# Shaping a minibinder around a loop proline

A proline, flanked by an arginine and a glycine in a loop, was the landmark of this site on an ASCH domain-containing protein from unclassified Candidatus Bathyarchaeota.

Target sequence: MLFKKHLIEKILSGRKTRTIRRTGRYKVGKVYPIHERPGGAVRGWILIKDKKPKKLGELTAEDVLPDGFDSLEGFVREWKSIYGSFDPEETVWLYDFELTRPEKARGQGT

Starting 70-residue minibinder: QGFRFSAREIEEMLRMFRRMEAAGIKMSEDDREIYEILKEVFSRRYYRRNGSRSARAAEINRRLKIFYGL

Predicted starting complex, target first:
Amino acid sequence: MLFKKHLIEKILSGRKTRTIRRTGRYKVGKVYPIHERPGGAVRGWILIKDKKPKKLGELTAEDVLPDGFDSLEGFVREWKSIYGSFDPEETVWLYDFELTRPEKARGQGT
Amino acid sequence: QGFRFSAREIEEMLRMFRRMEAAGIKMSEDDREIYEILKEVFSRRYYRRNGSRSARAAEINRRLKIFYGL
């Protein structure tokens, strides 16, 4: 999964445990490498623990805090800056995750 | 968050993926799909005939945004 460098640093430090995405294609129980660019160095691995859809207009401050925003206003401002608009009826996906190790290493017994 | 890559960065991605393929380095599932997108768009006659690096970069950025949900 792609993240900007400062967001990867938050993930690796445990300060970010959620990502809000416009696609539902990431799977619960699957391990994904995190990196800054396609084909770039893998900075770590995350396990998707949960995913839930929400309309943008239904997001709360509690929803965006683990994504790395101190306020809903801050999230909305950043969203508008990136996408040029904020449609309250747009469905987005809240992915909860934890740091893990490569799936190959996780599959090995004791 | 929204990602935008320059034409130079996109060309570097394609070269890097080609080197990884030639070296037998395993790509992630996502990186394999991105590599196919890059190969497809770079093969299009329209972009070669027009010589427009910026138009090709814009198309690739549009497809990356959709793919990553950004």
């Amino acid at each position: 999964m792609l993240f900007k460098k400062h967001l990867i640093e938050k993930i690796l430090s445990g300060r970010k445990t959620r990502t809000i995405r416009r696609t539902g294609r990431y799977k619960v129980g699957k391990v994904y490498p995190i990196h800054e660019r396609p084909g770039g160095a893998v900075r770590g691995w995350i396990l998707i623990k949960d995913k839930k859809p929400k309309k943008l207009g239904e997001l709360t401050a509690e929803d965006v805090l683990p994504d790395g925003f101190d306020s809903l206003e801050g999230f909305v401002r950043e969203w508008k800056s990136i996408y040029g608009s904020f449609d309250p009826e747009e469905t987005v996906w809240l992915y909860d995750f934890e740091l893990t190790r490569p799936e190959k290493a996780r599959g090995q017994g004791t | 968050q929204g990602f935008r890559f320059s034409a130079r960065e996109i060309e570097e991605m394609l070269r890097m993926f080609r080197r990884m393929e030639a070296a037998g380095i395993k790509m992630s599932e996502d990186d394999r799909e991105i590599y196919e997108i890059l190969k497809e768009v770079f093969s299009r006659r329209y972009y070669r005939r027009n010589g427009s690096r910026s138009a090709r970069a814009a198309e690739i950025n549009r497809r990356l945004k959709i793919f990553y949900g950004l």

All structures and outcomes here were computed, not measured. Each candidate carried binder mutations made on the reference, meaning the best design so far, and was compared with it.

## 1. E9K and D31P

Binder Glu9 grazed target Arg37, while Asp31, in helix 2, hydrogen-bonded to the target's Gly39 backbone. Predicted affinity fell sharply, and no reliable pose emerged. Proline may have disrupted both helix and bond, though lysine could also have repelled Arg37.

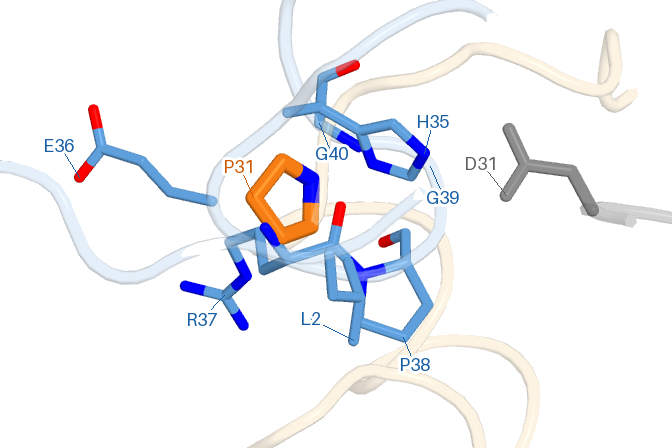
D31P, overlaid on the earlier pose near target Pro38 and Gly39, with the old side chain gray, the new orange and target residues blue. Only one of the repeated predictions is pictured each time, with dashes for its possible hydrogen bonds; a bond that most other predictions lack is treated as absent in the text.

## 2. F3K and Y68L

In the binder's loops, Phe3 rested against target Leu2, Phe3 and Lys4, while Tyr68 met target Leu2 and Pro38 and bonded through its backbone to Arg21. The candidate underperformed badly in silico and could not be placed confidently. Lost aromatic packing at either position was a plausible cause.

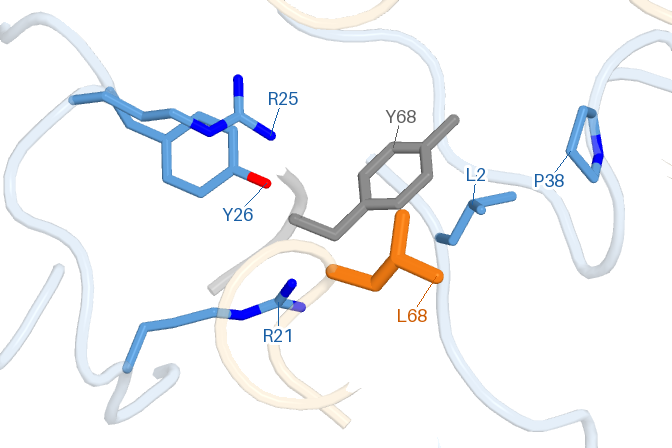
Y68L beside target Leu2, Arg21 and Pro38.

## 3. E29R and D31F

Binder Glu29 formed a salt bridge with target Lys30, and its helix 2 neighbor Asp31 bonded to target Gly39. This pair was predicted to bind far worse. The pose was uncertain, perhaps because neither replacement could supply the original polar interaction.

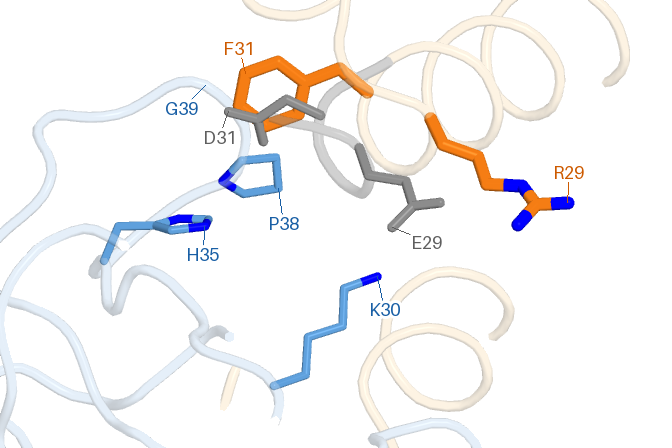
E29R and D31F near target Lys30, Pro38 and Gly39.

## 4. M13L

From helix 1, binder Met13 leaned on target Pro38. Predicted affinity fell. Leucine still reached the proline, but binder Ile34 no longer did, suggesting that the branched side chain disturbed their shared packing.

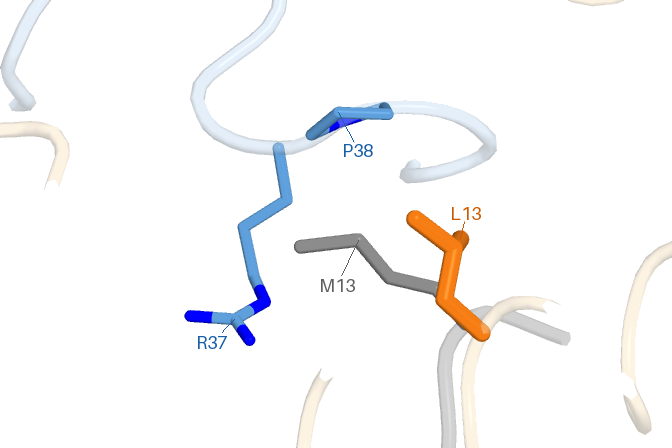
M13L beside target Arg37 and Pro38.

## 5. E29M and D30R

Binder Glu29 and Asp30 made salt bridges with target Lys30 and Arg25, respectively. A steep drop in predicted affinity followed, with no dependable pose. Removing both acids and adding a positive charge probably suited this basic patch poorly.

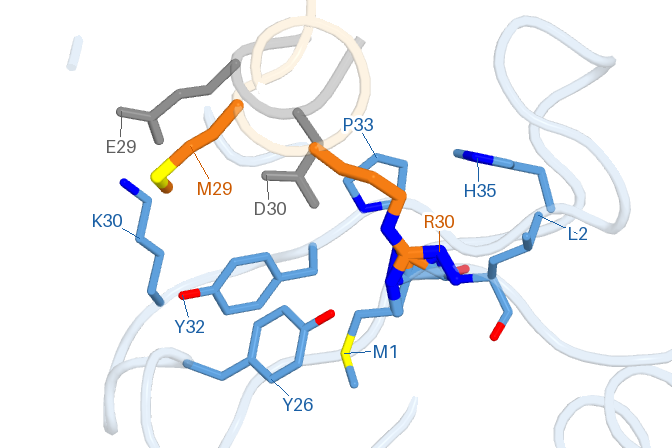
E29M and D30R near target Tyr26 and Lys30.

## 6. M20Q and Y68F

Binder Met20, in helix 1, had no steady partner, whereas Tyr68 engaged target Leu2, Pro38 and Arg21. The candidate underperformed in silico. Gln20 bonded to the target's Gly39 backbone and binder Asp30 to target Tyr26, but Phe68 traded the old partners for target Arg25. Losing the tyrosine hydroxyl may have outweighed the new bonds, although neither mutation was tested alone.

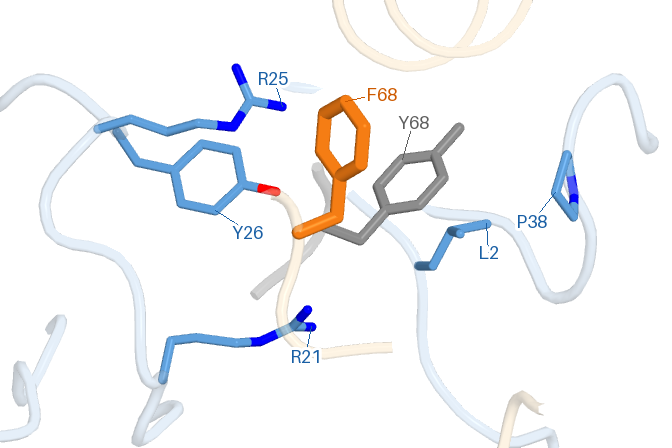
Y68F among target Leu2, Arg25 and Pro38.

## 7. S28K and E29R

Ser28, in a binder loop, lacked a lasting contact, and Glu29 paired with target Lys30. The result was predicted to bind worse. Lys28 only brushed target Pro33, Val42 and Trp45, and Arg29 found no stable partner. Binder Phe5 gained target Leu2, apparently too little to offset the missing salt bridge.

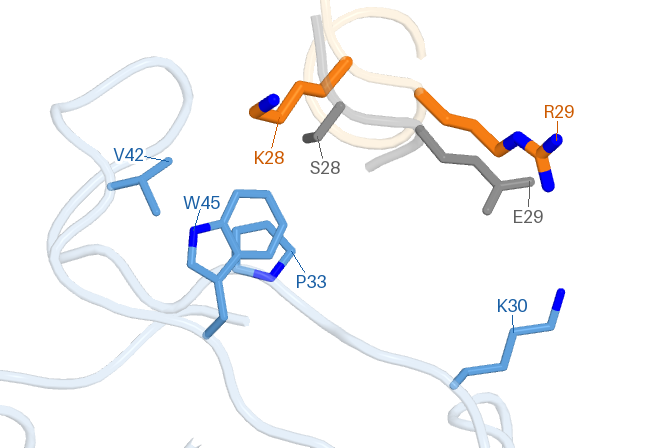
S28K and E29R near target Lys30, Pro33, Val42 and Trp45.

## 8. I25V and K65R

Neither Ile25, in a binder loop, nor Lys65, in helix 3, touched the target consistently. Predicted affinity rose, and both mutations entered the reference. The replacements made no steady contacts either, and binder Gln1 left target Ile82, so the contacts did not explain the gain.

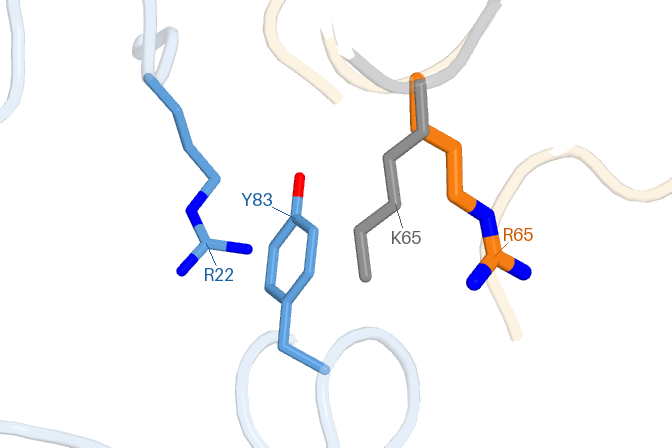
K65R near target Arg22 and Tyr83.

## 9. F5Y and F67M

Binder loop residue Phe5 lay against target Arg37 and Pro38, while Phe67, in helix 3, held target Arg25 through packing and a backbone hydrogen bond. This candidate was predicted to bind much worse, and no convincing complex formed. Either the added hydroxyl or the lost ring could have been responsible.

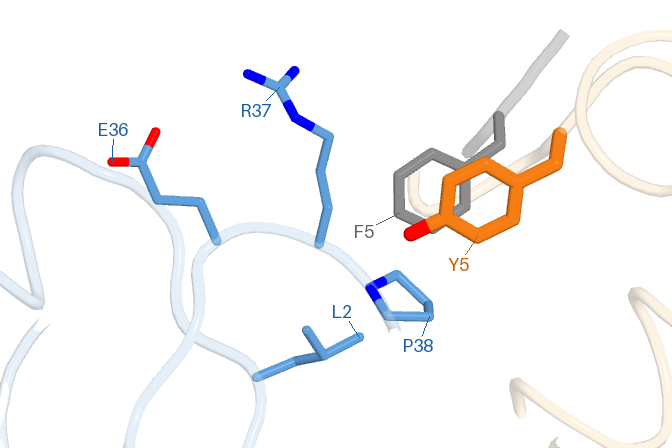
F5Y beside target Arg37 and Pro38.

## 10. F17K and E29R

Binder Phe17, in helix 1, covered target Pro38 and Gly39, and Glu29 bridged to target Lys30. Predicted affinity fell a long way, leaving the pose unresolved. A charge in the packing around the proline probably compounded the broken salt bridge.

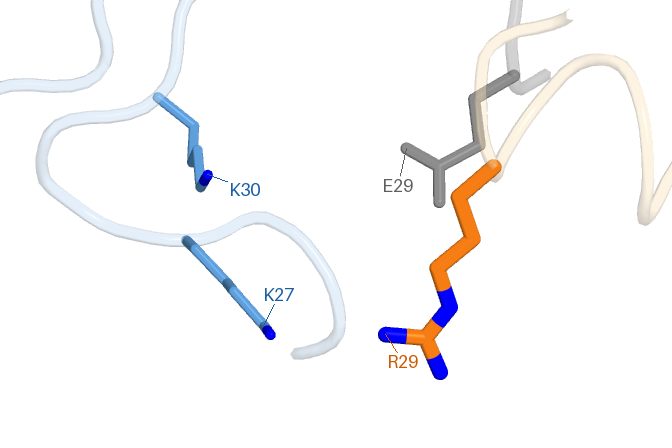
E29R near target Lys27 and Lys30.

## 11. F3M

The binder's Phe3 sat against the target's Leu2, Phe3 and Lys4. Predicted affinity was essentially unchanged, and the reference stayed. Methionine kept the same partners, implying that a flexible hydrophobic chain could stand in for the ring.

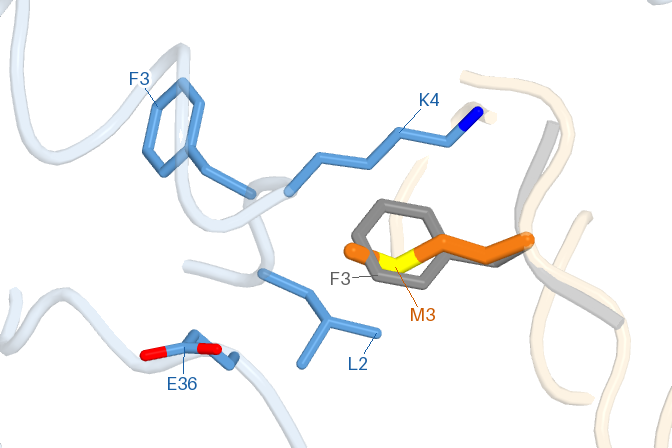
F3M beside target Leu2, Phe3 and Lys4.

## 12. F3L and G69H

Binder Phe3 touched that same stretch, and loop residue Gly69 shared a backbone hydrogen bond with target Arg22. In silico, the pair underperformed. In a shifted pose, Leu3 retained only target Lys4, while His69 met target Phe3 and bonded to Arg21. Other contacts appeared, including a salt bridge from binder Glu33 to target Arg25, but binder Phe67 and Tyr68 lost backbone bonds, which may have cost more.

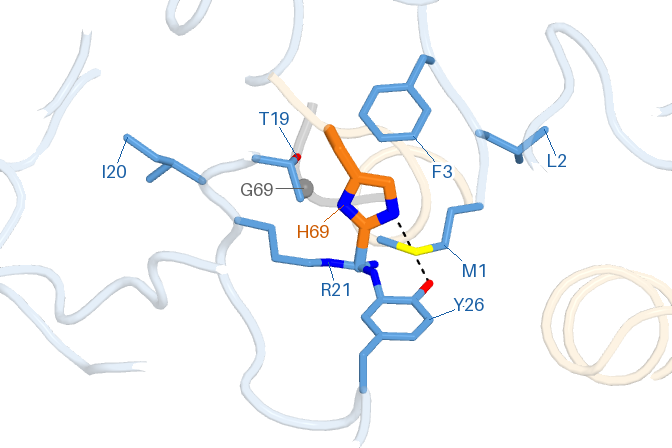
G69H near target Phe3 and Arg21, with the old binder overlaid on the new pose.

## 13. F5Y

Binder Phe5, against target Arg37 and Pro38, was now mutated alone. The candidate outperformed the reference in silico and replaced it. Tyr5 kept both partners as the pose moved. Binder Asp30 gained hydrogen bonds to target Tyr26 and the Met1 backbone, binder Phe3 exchanged target Leu2 and Phe3 for Ile82, and binder Phe67 lost its bond to target Arg25. The benefit plausibly came from this reseating, and it pointed to F67M as the likely liability in candidate 9.

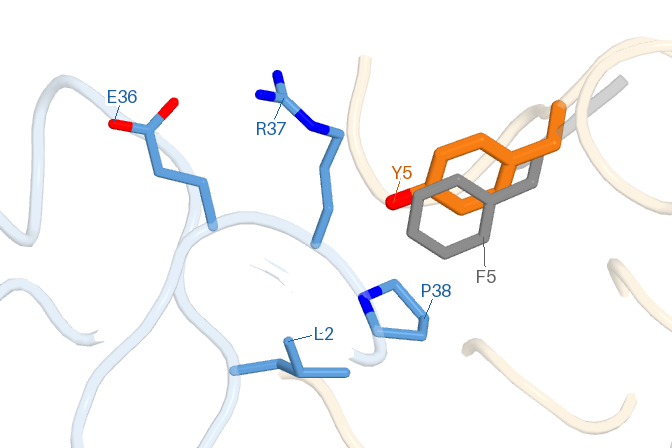
F5Y with target Leu2, Glu36, Arg37 and Pro38.

## 14. E29A and I66Q

Binder Glu29 paired with target Lys30, while Ile66, in helix 3, skimmed target Thr23 and Arg25. Predicted affinity plunged, and no trustworthy pose remained. Alanine could not form the salt bridge, a likely cost, but glutamine might also have unsettled the binder's own packing.

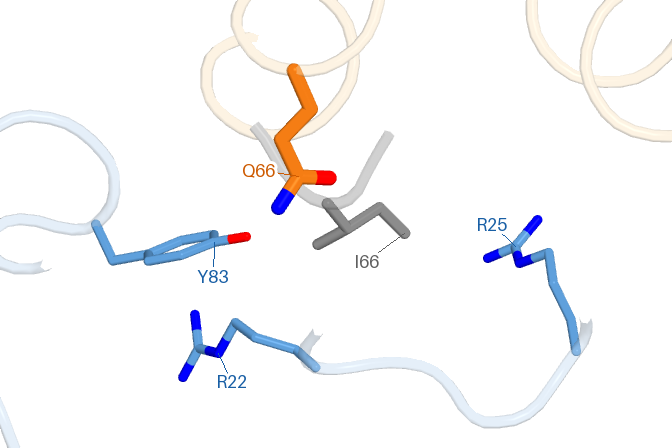
I66Q, overlaid on the earlier pose near target Arg22, Arg25 and Tyr83.

## 15. D31Y

Binder Asp31 accepted a hydrogen bond from the target's Gly39 backbone. With tyrosine, the design was predicted to bind worse. Tyr31 also bonded to Gly39 and touched target His35 and Pro38, yet binder Tyr5 and Phe17 lost packing on that loop. The bulky ring seemingly crowded them out.

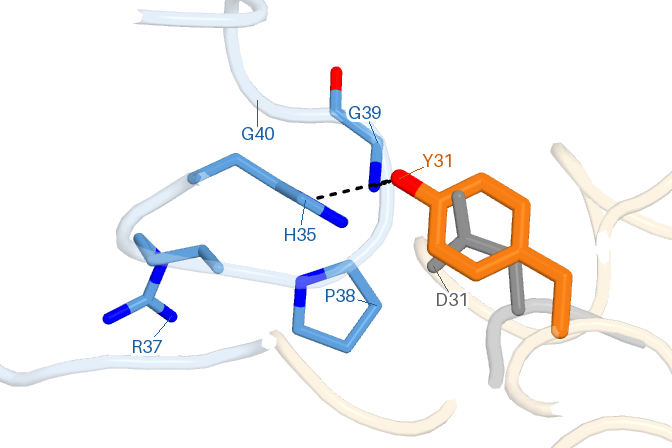
D31Y beside target His35, Pro38 and Gly39.

## 16. F17Y

The ring of binder Phe17 lay over target Pro38 and Gly39. Adding a hydroxyl made the candidate underperform severely in silico. Tyr17 touched Gly39 and bonded to its backbone but left Pro38. The pose shifted, and binder Asp30 lost its bonds to target Met1 and Tyr26. Accommodating a polar group here probably pulled the interface out of alignment.

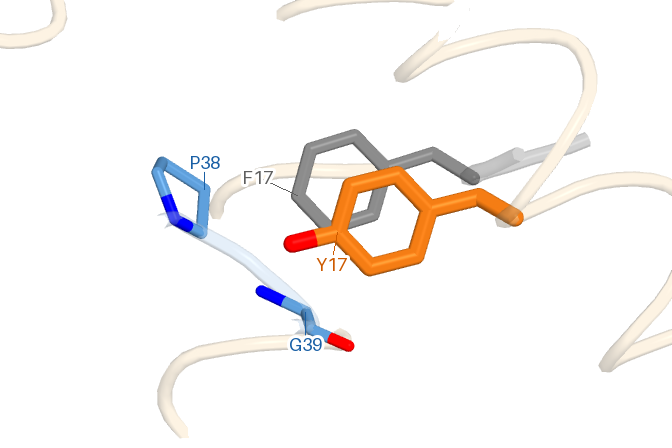
F17Y beside target Pro38 and Gly39.

## 17. F67I

In the current reference, the backbone of binder Phe67 bonded to target Leu2 and Arg21. Predicted affinity fell steeply. The binder moved, Ile67 bonded to target Arg25 instead, and binder Ile34 and Tyr68 lost packing on target Pro38 and Phe3, respectively. Together with candidate 9, this suggested that the ring seated the binder in a way aliphatic chains could not.

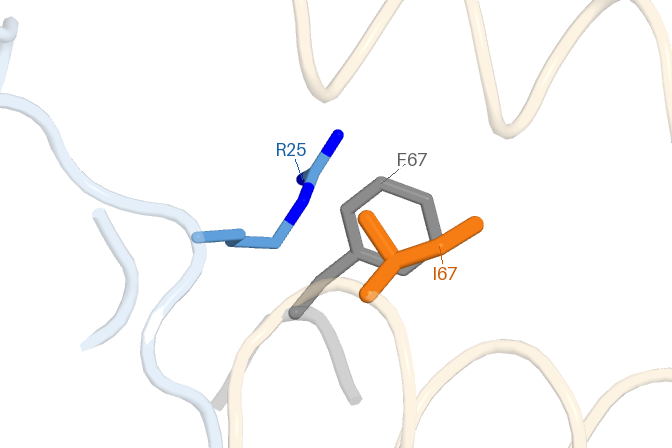
F67I near target Arg25, with the old binder overlaid on the new pose.

## 18. K26Y and L70P

Binder loop residue Lys26 had no regular partner. Terminal Leu70 nestled among target Phe69, Phe75, Glu78, Trp79 and Ile82, its backbone bonding to target Lys16, Thr19 and Ile20. The candidate was predicted to bind better, and both mutations were kept. Pro70 preserved those contacts, while binder Tyr26 and Ser28 settled against target Pro33. Binder Met20 also reached target Gly39, and binder Phe3 gained a backbone bond to target Ser81. New aromatic packing, a stiffer terminus or both may have helped.

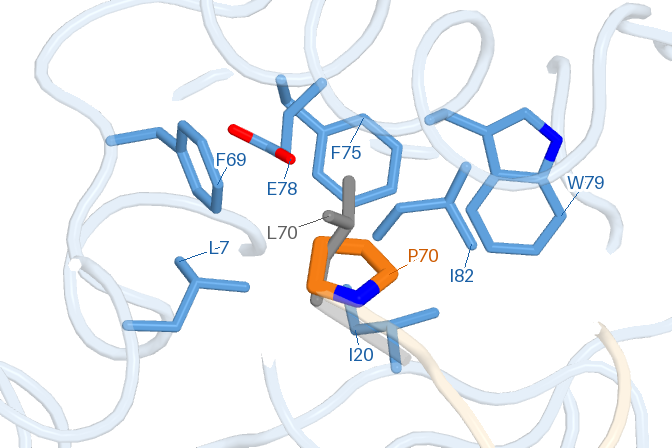
L70P among target Phe69, Phe75, Trp79 and Ile82.

## What this target wants from a binder

Candidate 18 was the best overall, carrying F5Y, I25V, K26Y, K65R and L70P. It had a confidently modelled interface and was predicted to bind far better than the start.

Final sequence: QGFRYSAREIEEMLRMFRRMEAAGVYMSEDDREIYEILKEVFSRRYYRRNGSRSARAAEINRRLRIFYGP

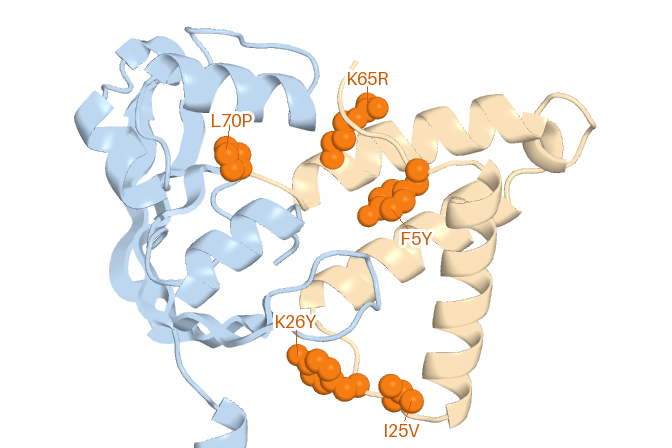
The final complex, with the target pale blue, the binder pale orange and side chains that differ from the start as orange spheres.

The predictions favored enclosing the target's Pro38 loop with binder Tyr5, Met13, Phe17 and Ile34, while a small acid, Asp31, bonded to target Gly39. They also favored acids facing the basic patch, with binder Glu29 opposite target Lys30, and Asp30 and Glu33 opposite target Arg25.

Near the binder's C-terminus, the preferred design kept aromatic Phe67 and Tyr68 and tucked nonpolar Pro70 into the pocket around target Trp79. Binder Tyr26 added packing on target Pro33, though its benefit was never isolated, and binder position 3 tolerated methionine.

The predictions argued against removing or reversing the charges at binder positions 29 to 31, putting a polar group at 17, using leucine at 13, or giving up the ring at 67. New contacts were generally a poor trade when they displaced the packing around the target's Pro38.